# Replacements at an Antibody Interface with a PepSY Domain Protein

The target is a PepSY domain-containing protein from Bacillaceae: MSKKEEDKIVQRSTQLAKAYFKEKLGYEIIVNKHEFTSRTNGTEIFIYGYEKGDKENKVSATIDYSGDEYKVQMVGIDKKVK

The starting binder is an antibody Fv: VH: QVQLVQSGAEVKKPGASVKVSCKASGYTFTDKYIHWVRQAPGQGLEYMGWIDPEDGETNYAQKFQGRVTMTRDTSISTVYMEVRRLRSDDTAVYYCATISSRTSVWGQGTLVTVSS VL: DIVMTQSPSSLSASVGDRVTITCRASQNIINRLHWYQHEPGKAPKLLIYAATNLHGGVTSRFSGSGSGTDFTLTISTLQPEDFATYYCLQNRFFPWTFGGGTKVDIK

Backbone model:
């Protein structure tokens, strides 16, 4: 996958994650890391960040980018950081 | 151990400015937002806003927008909160704090008295 | 801004009493409600975070309950060191907002 394609997926997935947290959970996030799935032909991107104003409230989203409409597969509000 | 130490008390006249410092220790300075809260005599706690020491981004409660400026100096792990055009109703104890969903560490407070 | 309506504003109680303090949020704040103890001349001290979790080192005489808009702090057996002012804080929506406080005085 080209760097240009990856950057587009990252940008769109970041915006989707931000919108999801705002609309569904009522708070803003700062996205600071992403990871594509390590599987060959995988279509998931993992978005990581934290709540704006509280860096200890870590968050994540798993987004499927395989279709025309990206889908949030799951989200996490990370309570397990030690 | 996380610790916040604030500058000493100040007496100011209306129209002046005050700049309160808050020195952090015991953690990586850029890992936590610094929040500011004040308490006027006989009143409850009033939230003012935050600064992210990592990039200097700030967010102010609307009441303070335009009069309050928060800055930081990462070389000495210190944030500053300045209130301009002081009025008598700005007399308060000002606190800096690291407030998160699970922890809370506060400075000792700085009394700012504004009197004519 | 989210309004935190805290009740009562003051109360008188004796050592050994059970004390309850309430906060009501003007919008749903899930469990983003925290309880602080404030003694004059000292910094505020966190007691309960996320509505129900006892902060480390805080005596188990304190407990919190509630979710959504209605929250309660309970002191099961009031001790001399518990005479202070108590505040709730919501941190779901910016600006974060405190309740008006509850002063617990000696009867």

The site centres on the target loop Lys52-Gly53-Asp54-Lys55-Glu56, with further contacts near Leu25 and Lys79. Binder residues are marked HC (heavy chain) or LC (light chain), unmarked residues are the target's, and numbering is sequential along each chain.

All structures and binding outcomes here are computed, with no experimental measurement behind them. Each variant is compared with the parent sequence, the best design up to that point.

## 1. HC p.Tyr33Ile

Q: HC Tyr33, in CDR-H1, lies against Tyr50, Lys52, Gly53 and Lys55 and hydrogen-bonds to the Gly53 backbone. Is HC p.Tyr33Ile predicted to improve on the parent sequence?

A: No, it is a step backward, and the binder cannot be placed reliably. Isoleucine probably cannot cover the loop as a broad ring does.

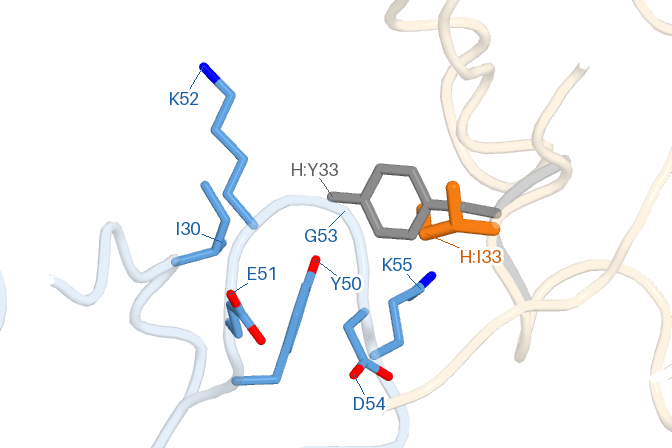
HC p.Tyr33Ile near Tyr50 to Lys55, with the old side chain gray, the new one orange and target residues blue. These views use one predicted model apiece and draw its polar contacts as dashes; a bond that most other predictions lack is treated as absent in the text.

## 2. HC p.Asp52Trp + HC p.Glu54Arg

Q: Both original CDR-H2 residues form salt bridges with Lys55. Weaker or stronger: predicted binding with HC p.Asp52Trp + HC p.Glu54Arg?

A: Weaker. No dependable pose emerges. Putting bulk and positive charge where acids met a lysine is a likely cause, though neither replacement is tested alone.

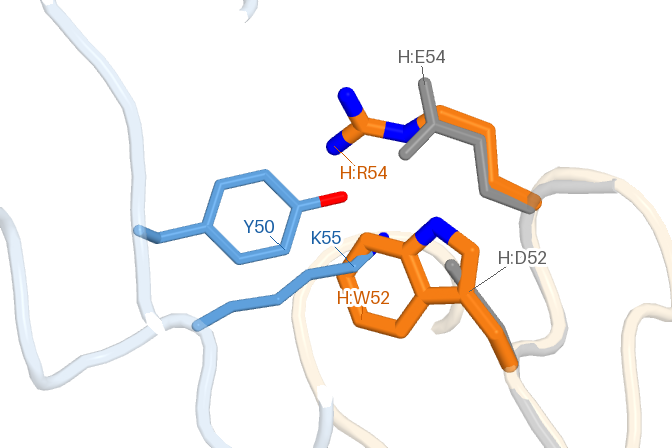
HC p.Asp52Trp + HC p.Glu54Arg, overlaid on the parent pose near Tyr50 and Lys55.

## 3. LC p.Ile30Gly + LC p.Arg92Phe

Q: LC Ile30, in CDR-L1, grazes Leu25, whose backbone hydrogen-bonds with LC Arg92 of CDR-L3. Would LC p.Ile30Gly + LC p.Arg92Phe be expected to bind less well than the parent sequence?

A: Yes, less well, and its placement is uncertain. Glycine has no side chain and phenylalanine's cannot donate a hydrogen bond, so the hold on Leu25 may loosen.

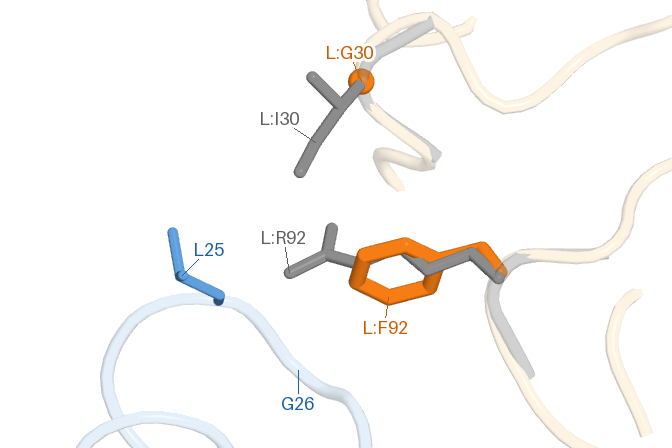
LC p.Ile30Gly + LC p.Arg92Phe, overlaid on the parent pose near Leu25 and Gly26.

## 4. HC p.Thr30Tyr + HC p.Tyr33Gln

Q: In CDR-H1, HC Thr30 hydrogen-bonds through its backbone to Lys55, while HC Tyr33 covers the central loop. Does HC p.Thr30Tyr + HC p.Tyr33Gln strengthen or weaken the modelled complex?

A: It weakens it, leaving no trustworthy contacts to read. Losing the HC Tyr33 ring could explain this, as in variant 1, but the other replacement may contribute.

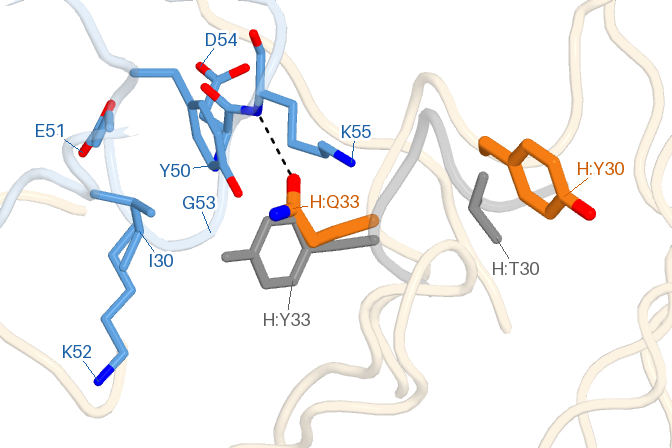
HC p.Thr30Tyr + HC p.Tyr33Gln beside target residues Tyr50 to Lys55.

## 5. LC p.Trp96Arg

Q: LC Trp96, in CDR-L3, makes glancing contact with Gly53. How would predicted binding shift with LC p.Trp96Arg?

A: It would strengthen, and this variant becomes the parent sequence. LC Arg96 hydrogen-bonds to the Gly53 backbone. Elsewhere, HC Tyr33 gains contact with Asp54, and LC Arg32 gains a hydrogen bond to Tyr27. Glycine leaves its backbone accessible, which probably suits a long, flexible hydrogen-bond donor.

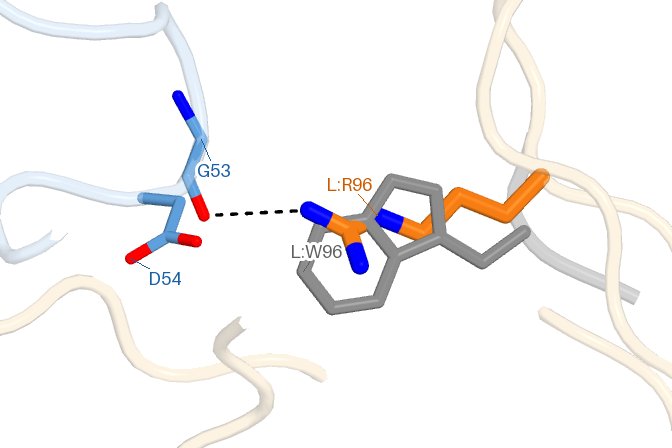
LC p.Trp96Arg beside Gly53 and Asp54.

## 6. LC p.Arg96Lys

Q: LC Arg96 now bonds to the Gly53 backbone. Is LC p.Arg96Lys predicted to be an improvement?

A: No, it is a large step backward, without a reliable pose. Positive charge alone seems insufficient; the reach and flat, hydrogen-bonding tip of arginine probably matter.

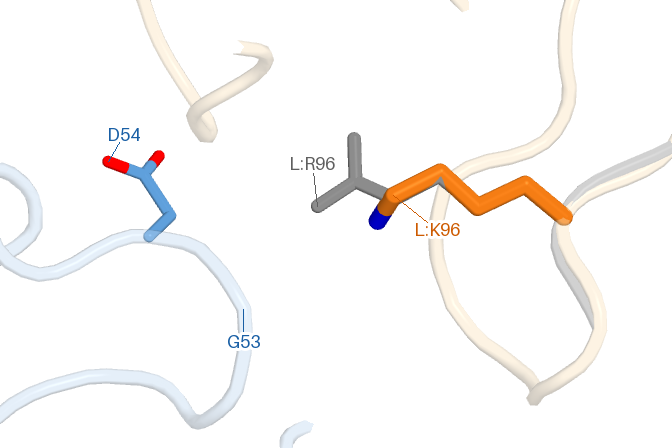
LC p.Arg96Lys, overlaid on the parent pose near Gly53 and Asp54.

## 7. HC p.Tyr33His + LC p.Arg92Asn

Q: HC Tyr33 spans Tyr50 and Lys52 to Lys55, and LC Arg92 now rests against Gly26. Weaker or stronger: computed binding with HC p.Tyr33His + LC p.Arg92Asn?

A: Much weaker, and the arrangement is unresolved. Both new side chains are smaller and may leave gaps, but their effects cannot be separated.

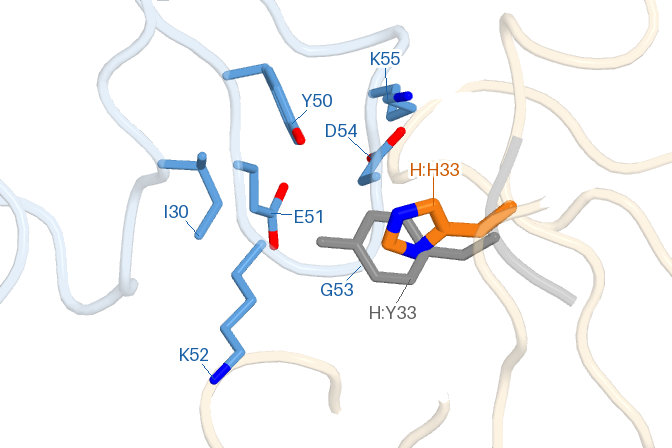
HC p.Tyr33His beside target residues Tyr50 to Lys55.

## 8. HC p.Ser100Lys + LC p.Arg92Thr

Q: HC Ser100, in CDR-H3, touches and hydrogen-bonds to Glu56, while LC Arg92 meets Gly26. Would HC p.Ser100Lys + LC p.Arg92Thr be predicted to bind less well?

A: Yes, far less well, with no convincing placement. Despite its complementary charge, lysine may crowd a space that fits serine. Shortening LC Arg92 could also be responsible.

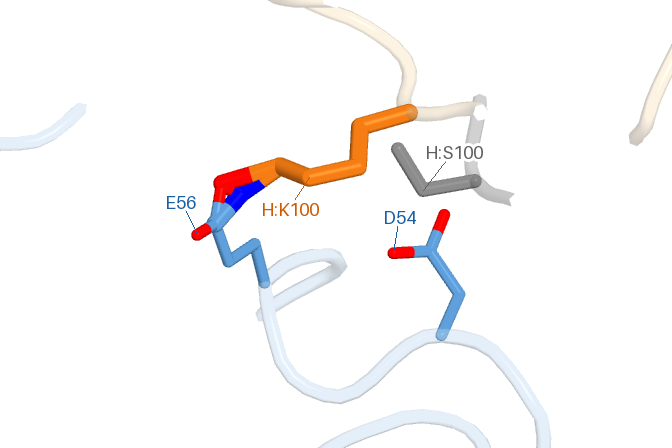
HC p.Ser100Lys beside Asp54 and Glu56.

## 9. HC p.Tyr33Arg + HC p.Ser101Gln

Q: HC Tyr33 lies across the central loop, and the backbone of HC Ser101, in CDR-H3, hydrogen-bonds to Asp54. Does HC p.Tyr33Arg + HC p.Ser101Gln strengthen or weaken the predicted complex?

A: It weakens it greatly, and the new contacts are unclear. Arginine may be repelled by Lys52 and Lys55, and glutamine may disturb CDR-H3.

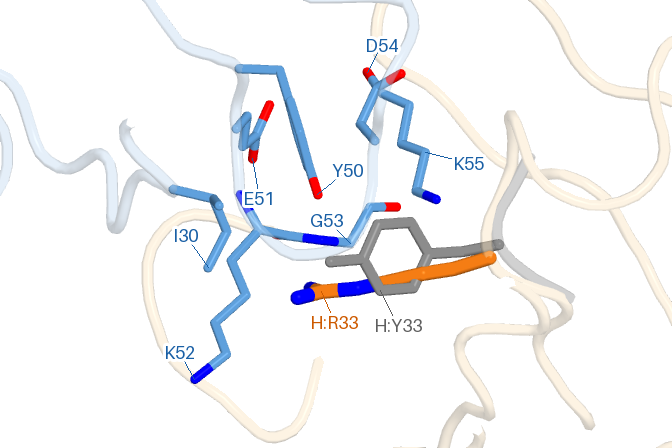
HC p.Tyr33Arg, overlaid on the parent pose near Tyr50 to Lys55.

## 10. HC p.Tyr33Thr + LC p.Arg96Gln

Q: HC Tyr33 and LC Arg96 both hydrogen-bond to the Gly53 backbone. How would modelled binding shift with HC p.Tyr33Thr + LC p.Arg96Gln?

A: It would likely weaken sharply. The pose is uncertain, but these shorter polar side chains plausibly fail to reach Gly53, and threonine offers little packing surface.

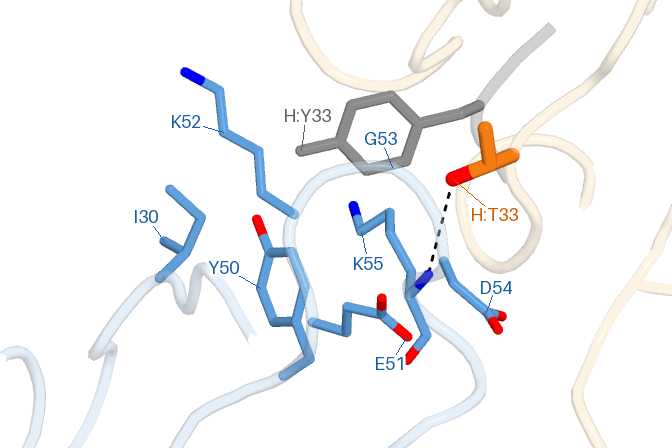
HC p.Tyr33Thr beside target residues Tyr50 to Lys55.

## 11. HC p.Phe29Ile + HC p.Arg102Lys

Q: HC Phe29, in CDR-H1, has no consistent target contact. HC Arg102, in CDR-H3, hydrogen-bonds to the backbones of Asp78 and Lys79 and leans on Lys80. Is HC p.Phe29Ile + HC p.Arg102Lys a predicted improvement?

A: Yes, and both replacements enter the parent sequence. HC Lys102 settles against Glu56 and Asp78, forming a salt bridge with the latter, although HC Ser100 loses its packing against Glu56. The new charge pairing is a plausible cause, but HC Ile29, still without lasting contact, could help indirectly.

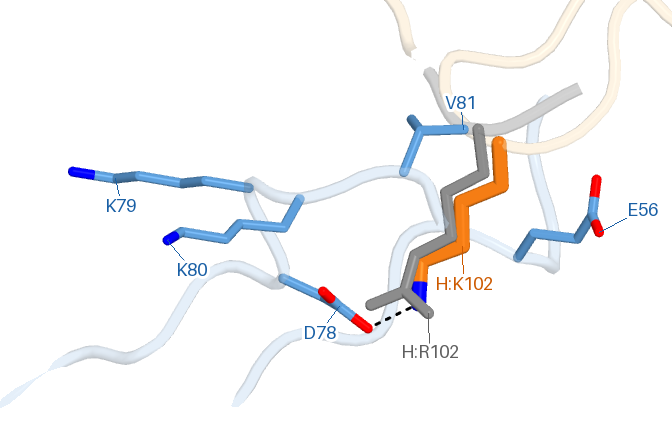
HC p.Arg102Lys beside Glu56 and Asp78 to Val81.

## 12. HC p.Lys32Asn + HC p.Asp52Ser

Q: Salt bridges join HC Lys32, in CDR-H1, to Glu56, and HC Asp52 to Lys55. Weaker or stronger: expected binding with HC p.Lys32Asn + HC p.Asp52Ser?

A: Weaker. HC Asn32 contacts Asp54 and Lys55 and hydrogen-bonds to the Lys55 backbone, while HC Ser52 only brushes Lys55. HC Tyr33 loses its Gly53 hydrogen bond and its Asp54 contact. The neutral contacts apparently do not repay the lost salt bridges.

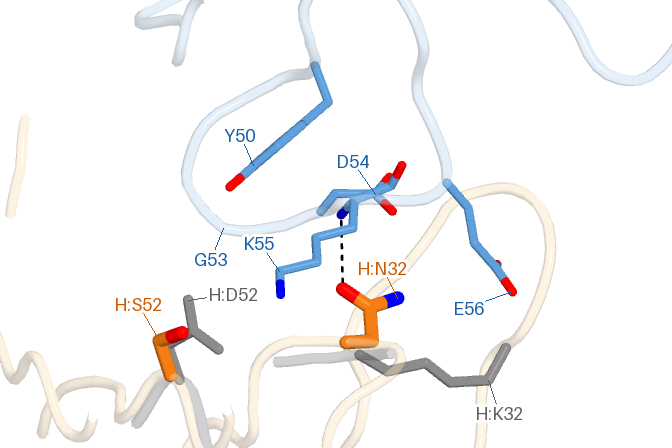
HC p.Lys32Asn + HC p.Asp52Ser beside Tyr50 and Gly53 to Glu56.

## 13. HC p.Asp52Glu + HC p.Ser104Gly

Q: HC Asp52 pairs with Lys55, while HC Ser104, in CDR-H3, has no regular target partner. Would HC p.Asp52Glu + HC p.Ser104Gly be expected to bind less well?

A: No, it is predicted to bind better, and both replacements are carried forward. HC Glu52 keeps the salt bridge and also lies against Lys55, perhaps thanks to its extra methylene. HC Gly104 makes no persistent contact but might alter the loop's shape. HC Tyr33 loses its Gly53 hydrogen bond here too, suggesting that this bond is dispensable.

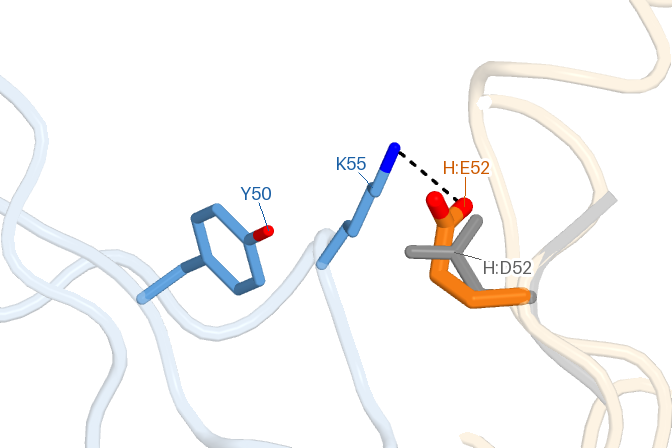
HC p.Asp52Glu beside Tyr50 and Lys55.

## 14. LC p.Thr52Ser

Q: LC Thr52, in CDR-L2, makes no sustained target contact. Does LC p.Thr52Ser strengthen or weaken the computed complex?

A: It does neither appreciably, so the parent sequence stays. LC Tyr49 gains contact with Lys79, but LC Ser52 remains unengaged. Removing a methyl group here probably matters little.

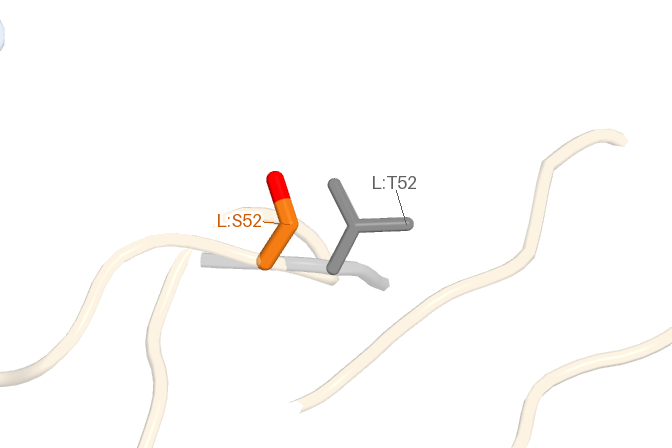
LC p.Thr52Ser, with no target residue close enough to draw.

## 15. HC p.Lys102Asn + LC p.Arg96Trp

Q: HC Lys102 touches Glu56 and pairs with Asp78, and LC Arg96 bonds to the Gly53 backbone. How would predicted binding shift with HC p.Lys102Asn + LC p.Arg96Trp?

A: It would likely weaken greatly. HC Asn102 still touches Glu56 but loses Asp78, and LC Trp96 meets Gly53 without a hydrogen bond. HC Ser100 also loses a hydrogen bond to Asp54, and LC Arg32 loses its packing and backbone hydrogen bond at Gly26. Variant 5 suggests that restoring tryptophan explains part of the decline; the missing salt bridge may add to it.

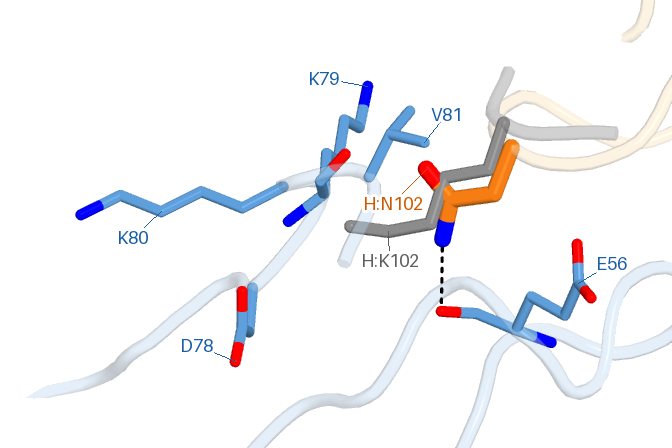
HC p.Lys102Asn beside Glu56 and Asp78 to Val81.

## The resulting design

Variant 13 is the overall best, carrying HC p.Phe29Ile + HC p.Asp52Glu + HC p.Arg102Lys + HC p.Ser104Gly + LC p.Trp96Arg. It is predicted to bind far better than the starting design, with moderate confidence in the modelled interface.

Its sequence is: VH: QVQLVQSGAEVKKPGASVKVSCKASGYTITDKYIHWVRQAPGQGLEYMGWIEPEDGETNYAQKFQGRVTMTRDTSISTVYMEVRRLRSDDTAVYYCATISSKTGVWGQGTLVTVSS VL: DIVMTQSPSSLSASVGDRVTITCRASQNIINRLHWYQHEPGKAPKLLIYAATNLHGGVTSRFSGSGSGTDFTLTISTLQPEDFATYYCLQNRFFPRTFGGGTKVDIK

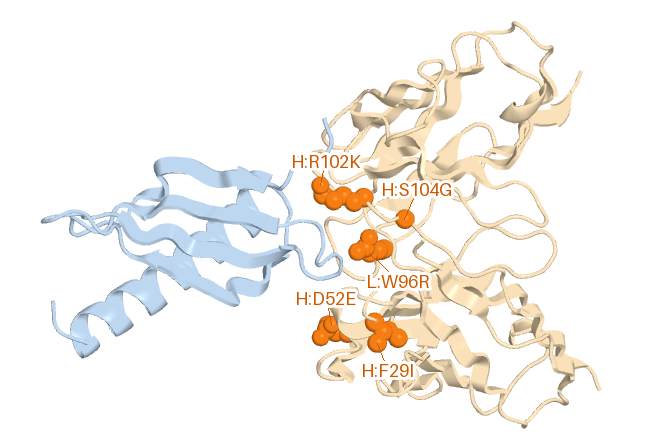
The whole final complex, with the target pale blue, the binder pale orange and side chains that differ from the start as orange spheres.

## What this target wants from a binder

At the central loop, the predictions favor tyrosine at HC 33, covering Tyr50, Lys52, Gly53 and Lys55, and arginine at LC 96, reaching the Gly53 backbone. Single replacements support both choices.

Around them, the predictions favor matched charges, although this evidence comes from paired replacements: glutamates at HC 52 and HC 54 for Lys55, lysine at HC 32 for Glu56, and lysine at HC 102 for Asp78. The best model also keeps small serines at HC 100 and HC 101 beside the acidic Asp54 and Glu56, while LC Ile30, LC Arg32 and LC Arg92 hold the stretch from Leu25 to Tyr27.

The predictions argue against giving up the HC Tyr33 ring, removing the acids around Lys55, or assuming that lysine and arginine are interchangeable. Less certainly, they also disfavor enlarging those serines or replacing LC Arg92.